Antibody side chains at the surface of a cupin domain

The target is an (S)-ureidoglycine aminohydrolase cupin domain-containing protein from an Acidimicrobiaceae bacterium: MDPANVIGEAVEHEYVFHLGAPTWGELVAGVWSCSPCTERIDSQPCDEFCQILEGTVVLTADDGTVHEFGPGDGFVIPVGWAGTWHMPVAVRKTYVILDPAPSTDAA

The starting binder is an antibody Fv with a heavy and a light chain: VH: DVQLQESGPSLVKPSQTLSLTCSVTGDSVTRGYWSWIRKFPGNRLEYMGYVDYKGGAGYNPSLKSRISITRDTSKNQYYLDLNSVTTEDTATYYCANYFGDYWGQGTLVTVSA VL: DIVLTQSPATLSVTPGNSVSLSCRASQSRHYFRHWYQQKSHESPRLLIKYVSLLMSGIPSRFRGRGRGTRFRLSINSVETEDFGMYFCQQKDDGHYTFGGGTKLEIK

Folding the sequences together gives this model.
């Protein structure tokens, strides 16, 4: 974890259980966990679905919008989202990341 | 199993066009994205660009004025053309799928007078 | 343009010891960070995708970590088969950038 983007001490673990490479991109699914911390996201690199399994996530967008999520809640962080992830307690989540293939002009 | 194999000349003169072929078996160039990468003497890797399933291409900005990547769906091949080469284009050239799961064995191209 | 700076350029290690290889990006692309290994006379081999996804057939002694502009590859208890070149990679606007490489060699 990049210390410049993390407020507090973070210990994280990840287990990826799926990787698909269709023509439209790549789809990655896994489980992620982290000790309590706060992380700044300058720009979300790809669409990400999350479902919280344990703990709490507080998202504060740069426009000031705040959302809280607990066990059983799902949400999508769209590409380009900017804000802060706050985990006041240890968190575990399932996630799906969509890494789209680029759009190109025909030669 | 997907296999990629580079072919083309091993020696090219300065100012000429370097042209390489990647032959694909076990998958189709009409699906997904297909890349060229090169490794210079001194072990530096450079991603050159790709061609997609629709025949469109994307290029490393540093090469954009002299690179072309195309395909031939009837032969299940895709191609690299690099114009106006210099000795600094001497490298081992690899074809690979876009996400990097499958690579060819590489072909050394020397640019020399 | 994204520049990836790898350090150290050369890392000498006695087998059985652990090492960590560092890669710093000039701009953050959180999920698009990959690691390749290249041994003499071989093609590059994908070790880790998306920061921490260990590819099939890669030993569990390899581990990826990182967020923001910095990411690391750890090898716990280096084996003789691990010597060679290691490259970090990041996706930027449809194309990839490679780091300058770290040579892992026997001490």
């Amino acid at each position: 974890m990049d210390p410049a983007n993390v407020i507090g001490e973070a210990v994280e673990h990840e287990y990826v259980f799926h990787l698909g490479a269709p023509t439209w991109g790549e789809l990655v699914a896994g489980v992620w966990s982290c000790s309590p911390c706060t992380e700044r996201i300058d720009s979300q690199p790809c669409d990400e679905f999350c479902q919280i399994l344990e703990g709490t996530v507080v998202l504060t967008a740069d426009d000031g919008t705040v959302h809280e999520f607990g066990p059983g809640d799902g949400f999508v962080i769209p590409v380009g989202w900017a804000g802060t992830w706050h985990m006041p307690v240890a968190v575990r989540k399932t996630y799906v990341i969509l890494d789209p293939a680029p759009s190109t002009d025909a030669a | 199993d997907v296999q990629l194999q580079e072919s083309g000349p091993s020696l090219v003169k300065p100012s000429q066009t370097l042209s390489l072929t990647c032959s694909v078996t076990g998958d189709s160039v009409t699906r997904g994205y297909w890349s060229w990468i090169r490794k210079f003497p001194g072990n530096r890797l450079e991603y050159m660009g790709y061609v997609d399933y629709k025949g469109g291409a994307g290029y490393n900005p540093s090469l954009k004025s002299r690179i072309s990547i195309t395909r031939d769906t009837s032969k299940n091949q895709y191609y690299l053309d690099l114009n106006s080469v210099t000795t600094e284009d001497t490298a081992t050239y690899y074809c690979a799928n876009y996400f990097g799961d499958y690579w060819g064995q590489g072909t050394l191209v020397t640019v020399s007078a | 343009d994204i520049v990836l700076t790898q350090s150290p350029a050369t890392l000498s290690v006695t087998p059985g010891n652990s090492v960590s290889l560092s890669c710093r990006a000039s701009q953050s692309r959180h999920y698009f960070r990959h690691w390749y290994q290249q041994k003499s006379h071989e093609s590059p081999r994908l070790l880790i995708k998306y920061v921490s996804l260990l590819m099939s057939g890669i030993p569990s002694r390899f581990r990826g970590r990182g967020r923001g502009t910095r990411f690391r590859l750890s090898i716990n208890s280096v084996e003789t088969e691990d010597f060679g070149m290691y490259f970090c990679q990041q996706k930027d606007d449809g194309h990839y950038t490679f780091g300058g490489g770290t040579k892992l060699e026997i001490k």

Residues are numbered sequentially along each chain, not by an antibody scheme. Binder residues carry the label heavy or light, and unlabelled residues belong to the target. Every structure and every change in binding described here is a computer prediction, with nothing measured.

The site combines strands and loops. The strands present hydrophobic V16, L19, V28 and I97 along with acidic E26 and D99, while the loops supply T23 and W24, P45 and C46, and the stretch from A101 to T104. At the start, heavy Y33, Y50, D52 and Y98 gather around that last stretch, and heavy F99 lies against G25 and E26. Light K49 and K91 form salt bridges with E26 and D99 respectively, and light Y50 hydrogen-bonds to both. Each variant is made from the working design, the best so far, and compared with it.

1. Heavy Y33I with heavy G55M leaves the score about level. In CDR-H1, the tyrosine rests on A101 and P102 and hydrogen-bonds to the P102 backbone, whereas isoleucine keeps only the A101 contact. Position 55, in heavy CDR-H2, has no lasting contact as either residue. The tyrosine's hydrogen bond therefore seems dispensable. The starting design remains the working design.

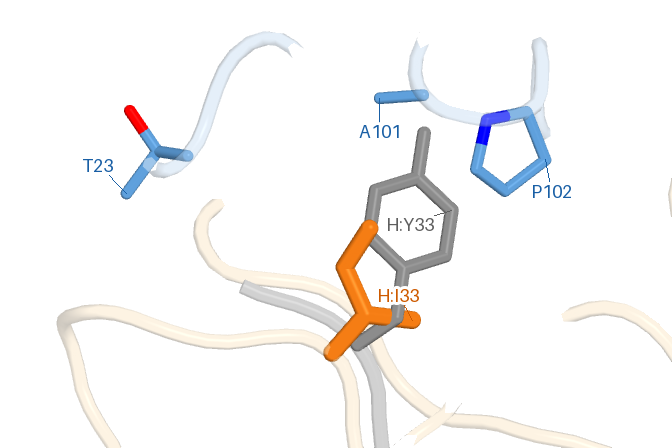
Heavy Y33I near T23, A101 and P102, with the old side chain gray, the new one orange and target residues blue. Only one of the repeated predictions is pictured each time, with dashes for its possible hydrogen bonds; the text counts only contacts that most of the models share.

2. Heavy G32Y with heavy F99N is expected to leave affinity about unchanged. Heavy position 32 trades a glancing contact with T23 for one with A21. In CDR-H3, asparagine keeps the phenylalanine's contact with E26 but loses G25. The pose shifts, and heavy D101 no longer sits close to the like charge of E26, so relief of repulsion may offset the lost packing. Neither edit is kept.

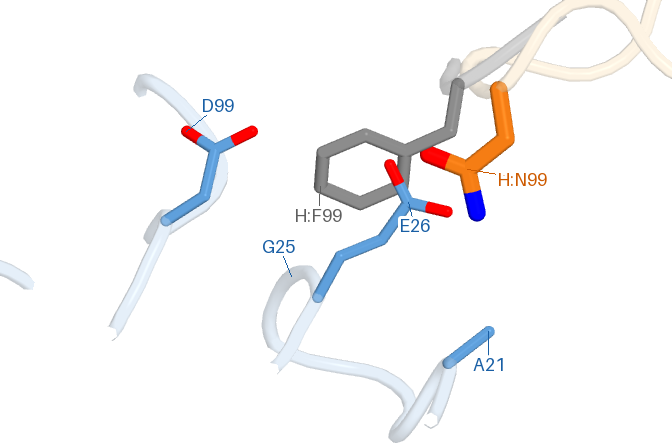
Heavy F99N with A21, G25, E26 and D99.

3. The variant with heavy Y33G, A57T, Y98G and F99N is inferior by the score. It has no reliable predicted pose, so only the old contacts can guide us. Both tyrosines lie against P102, the phenylalanine covers G25 and E26, and the alanine merely grazes T104. Removing three aromatic rings at once plausibly strips away too much packing surface, though no single edit can be blamed.

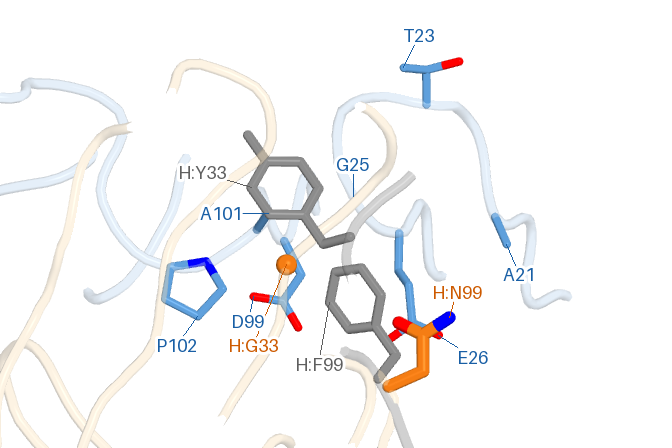
Heavy F99N and Y33G with G25, E26, A101, P102 and nearby target residues.

4. Heavy Y50L, G55Y, G56K and F99S together are expected to reduce affinity. Again the complex cannot be modelled with confidence. The edits remove one ring from P102 and T104 and another from G25 and E26. They also replace two CDR-H2 glycines, of which only heavy G56 brushes the target, at T104 and A107. Glycine permits backbone angles that other residues resist, so loop strain could add to the loss of packing.

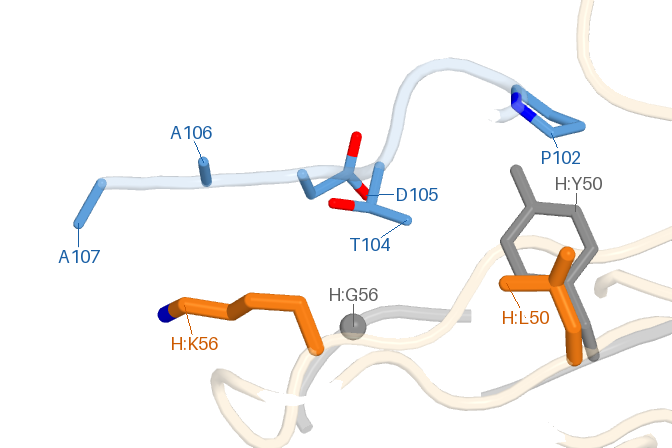
Heavy Y50L and G56K beside P102 and the stretch from T104 to A107.

5. Pairing heavy G55R with heavy Y98L gives a variant that is inferior by the score. Its placement on the target is uncertain. Heavy G55 has no steady contact to lose, while heavy Y98 packs against P102. An aromatic face stacks well on a proline ring, and branched leucine may be a poor substitute, although an effect of the arginine cannot be excluded.

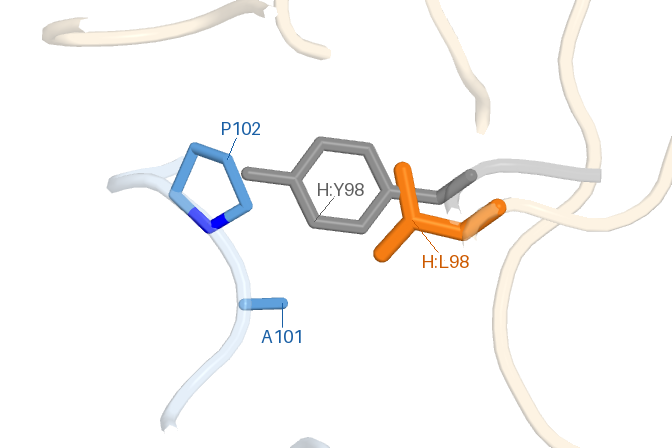
Heavy Y98L beside A101 and P102.

6. Light Y50D with light L53V is expected to reduce affinity sharply. No dependable pose emerges. In CDR-L2, the tyrosine touches L19, E26, V28 and D99 and hydrogen-bonds to both acids, while the leucine covers V16 and L19. Aspartate would put a negative charge between two carboxylates, making repulsion a likely cause. The shorter valine may also reach the hydrophobic patch less well.

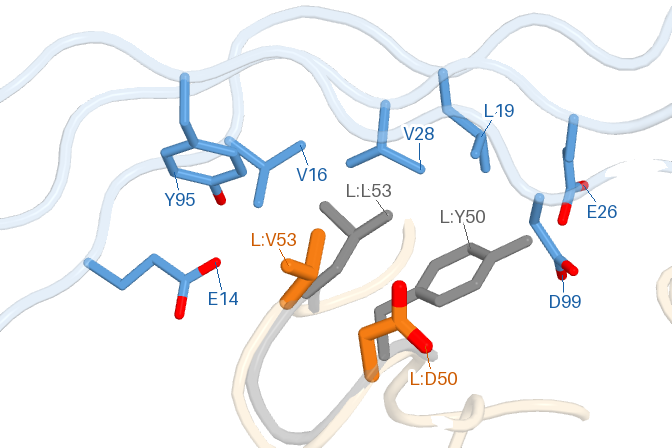
Light Y50D and L53V laid onto the earlier design's pose, with V16, L19, E26, V28 and D99 among the target residues drawn.

7. Heavy R31S, Y33S and Y50F, combined with light L53I, are superior by the score. Where the arginine only skims T23, heavy S31 makes a backbone hydrogen bond to it. Heavy S33 still touches P102 but gives up A101 and the tyrosine's hydrogen bond. Heavy F50 preserves packing on P102 and T104, and light I53 holds V16 while losing L19. Nearby, heavy D52 gains contact with P102 and a hydrogen bond to the T104 backbone, and heavy Y53 reaches W24. Smaller side chains may let the heavy loops settle closer, but the credit belongs to the set. All four edits enter the working design.

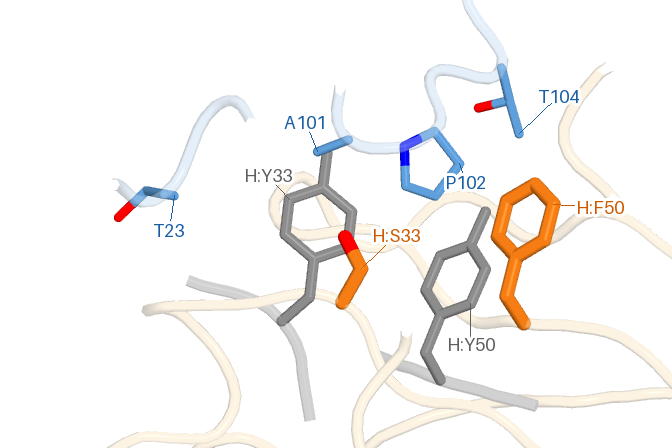
Heavy Y33S and Y50F with T23, A101, P102 and T104.

8. Two reversions, heavy S31R and F50Y, plus heavy Y98G and F99N, are expected to reduce affinity. The arginine touches T23 without the backbone hydrogen bond. The restored tyrosine keeps P102 and exchanges T104 for S103, bonding to its backbone. Heavy G98 scarcely reaches P102, and heavy N99 only grazes E26, where phenylalanine covers G25, E26 and A101. Heavy D52 moves from P102 to S103, and heavy Y53 loses T23 and W24. One new hydrogen bond apparently cannot repay such widespread loss of packing.

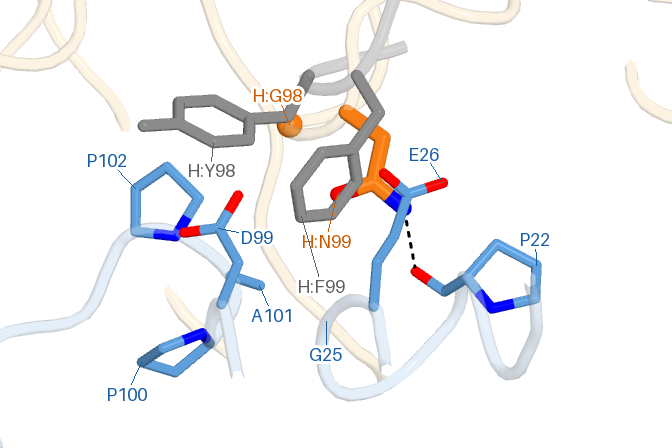
Heavy F99N and Y98G with G25, E26, A101, P102 and neighbouring target residues.

9. With heavy A57L and Y98I, the variant is far inferior by the score. The prediction settles on no convincing pose. Leucine adds bulk where alanine just brushes T104, and isoleucine takes the aromatic ring away from P102. As with leucine at heavy position 98, hydrophobicity alone seems insufficient, but crowding at heavy position 57 could also contribute.

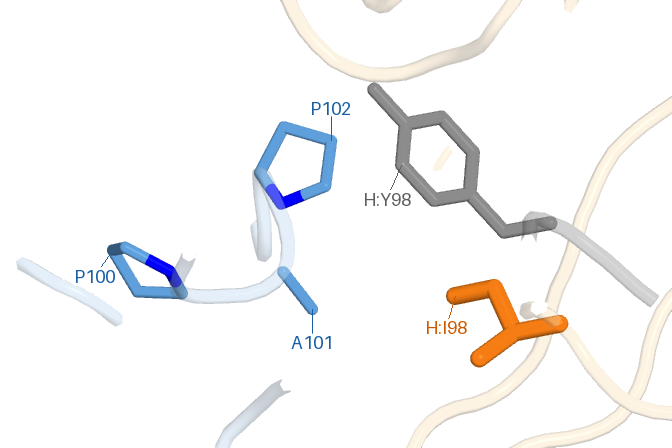
Heavy Y98I beside P100, A101 and P102.

10. Light F32I with light Y50K is expected to enhance affinity. In CDR-L1, isoleucine retains C46 but loses the phenylalanine's contacts with P45 and D99. The lysine replaces the tyrosine's hydrogen bonds to E26 and D99 with salt bridges to both, and still packs on V28, though no longer on L19. Heavy F99 also loses A101. Since packing shrinks, charge complementarity is the likeliest source of the gain, which fits the opposite outcome of the variant with aspartate here. Both edits are carried forward.

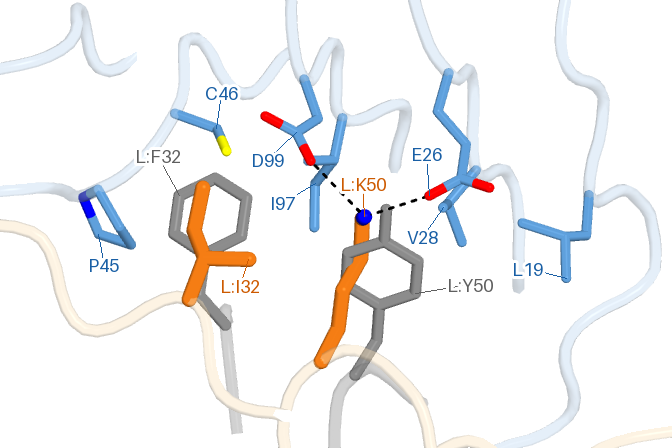
Light Y50K and F32I with E26, V28, P45, C46, D99 and surrounding target residues.

11. A large reduction in affinity is expected from heavy S31T with heavy Y98E. There is no trustworthy pose to inspect. Threonine adds a methyl group at the residue that hydrogen-bonds to T23, a modest change. Glutamate removes the ring from P102 and brings negative charge toward an already acidic site, making it the stronger suspect. The working design stays as it is.

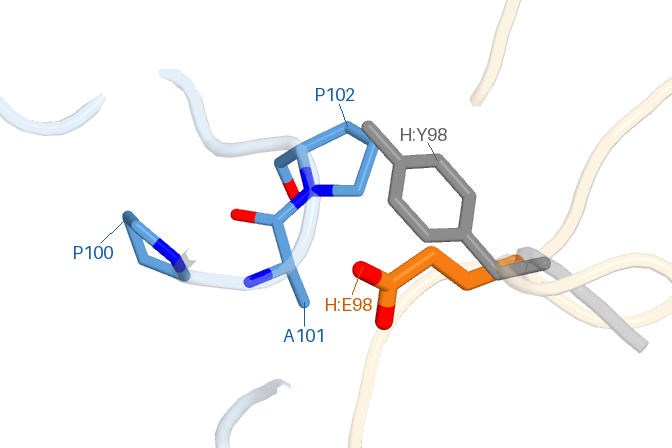
Heavy Y98E beside P100, A101 and P102.

12. Heavy Y53I, G56Q, G58N and F99L make a variant far inferior by the score. Its binding arrangement is unresolved. In the working design, heavy Y53 spans T23, W24 and A101, heavy F99 covers G25 and E26, and both glycines lie at the edge of T104. Exchanging flat rings for branched side chains may spoil the fit, as may filling the space beside T104, and these effects cannot be separated.

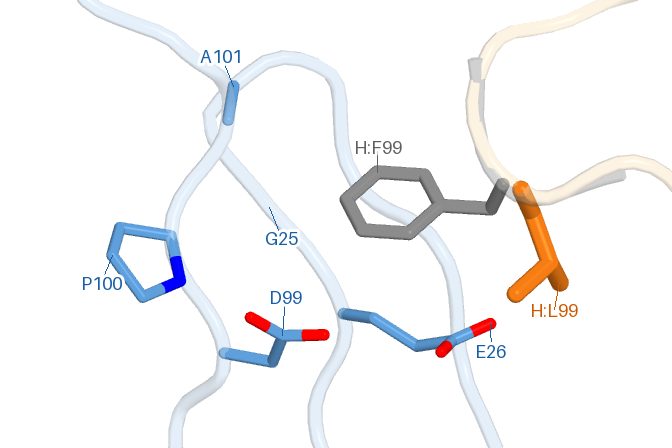
Heavy F99L laid onto the earlier design's pose, with G25, E26, D99, P100 and A101.

13. Heavy F99W with the reversion light I32F is superior by the score. Tryptophan keeps G25 and E26 and extends across D99, P100 and A101, its larger ring apparently bridging two segments of the target. Light F32 touches P45 and I97 as well as C46, and light K49 gains contact with L19. Both edits add packing, so either or both may be responsible. The pair joins the working design, with light K50 retained.

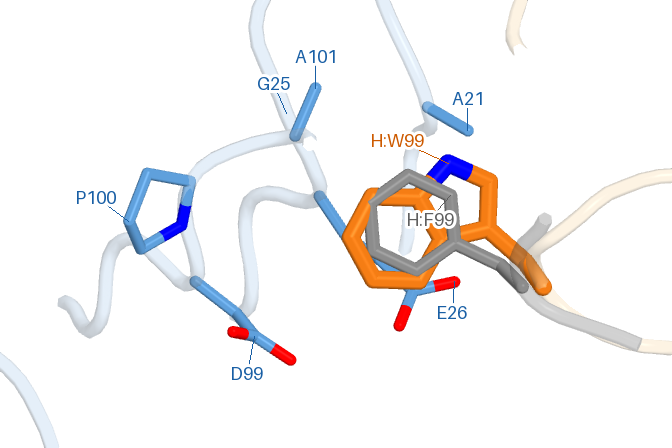
Heavy F99W with A21, G25, E26, D99, P100 and A101.

14. Heavy S33M with heavy W99V is expected to reduce affinity greatly. Methionine contacts A101 instead of P102, and valine replaces the tryptophan's broad footprint with faint contacts to A21 and E26. The pose shifts. Heavy S31 loses its bond to T23, and heavy D52 loses P102 and its bond to the T104 backbone. New contacts from heavy F50 to A101 and heavy D52 to T104, and a backbone hydrogen bond between heavy A57 and D105, do not compensate. Losing the large ring, perhaps along with added bulk at heavy position 33, seems to unseat the heavy chain.

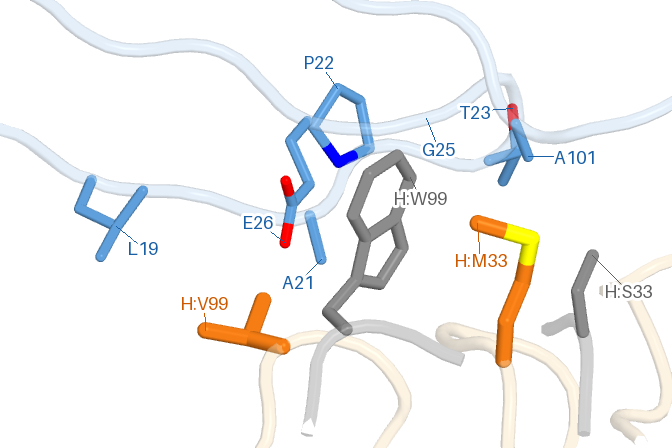
Heavy W99V and S33M with A21, G25, E26, A101 and nearby target residues.

15. The combination of heavy Y53P and G56R is inferior by the score. Proline hardly reaches T23, whereas tyrosine packs on T23, W24 and A101. Arginine makes fuller contact with T104 than glycine does, yet heavy S31 loses its bond to T23, and heavy D52 loses P102 and its bond to the T104 backbone. The tyrosine may brace these neighbouring contacts, or the new residues may reshape CDR-H2. Neither edit is kept.

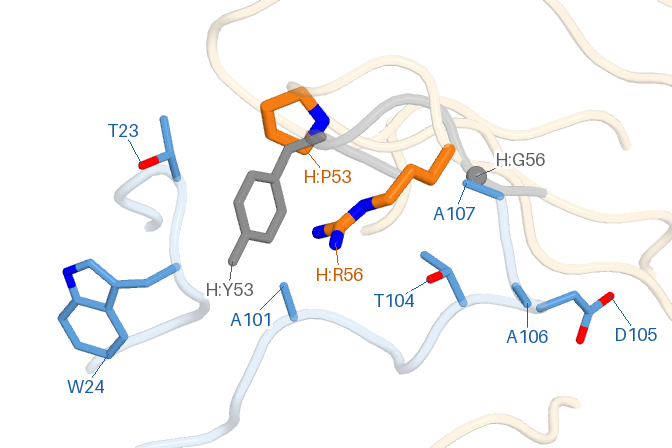
Heavy Y53P and G56R with T23, W24, A101 and the stretch from T104 to A107.

The best design overall is variant 13, which is far superior to the start by the score, with a predicted interface of moderate confidence. It carries heavy R31S, Y33S, Y50F and F99W and light Y50K and L53I.

Its sequence is: VH: DVQLQESGPSLVKPSQTLSLTCSVTGDSVTSGSWSWIRKFPGNRLEYMGFVDYKGGAGYNPSLKSRISITRDTSKNQYYLDLNSVTTEDTATYYCANYWGDYWGQGTLVTVSA VL: DIVLTQSPATLSVTPGNSVSLSCRASQSRHYFRHWYQQKSHESPRLLIKKVSILMSGIPSRFRGRGRGTRFRLSINSVETEDFGMYFCQQKDDGHYTFGGGTKLEIK

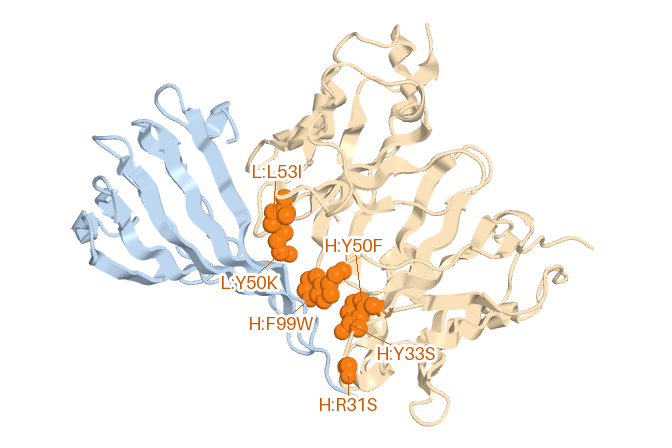
The whole final complex, with the target pale blue, the binder pale orange and side chains that differ from the start as orange spheres.

On the acidic strands, the predictions favor positive charge. Light K50 pairs with E26 and D99, flanked by light K49 on E26 and light K91 on D99, and light R67 forms a further salt bridge with E39. Around these charges they favor hydrophobic cover, with light I53 on V16 and V28 and light F32 on P45, C46 and I97.

On the heavy chain, the predictions favor aromatic faces: W99 reaching from the target's G25 to its A101, Y98 and F50 against P102, and Y53 over T23 and W24. Small serines at heavy positions 31 and 33 accompany the best fit, in which heavy D52 hydrogen-bonds to T104.

The changes to avoid are added negative charge near E26 and D99, loss of the rings at heavy positions 53 and 98, and shrinking heavy W99. Replacing the CDR-H2 glycines brings no predicted gain in any variant tried. Because every variant combines edits, these preferences are inferences from the overall pattern.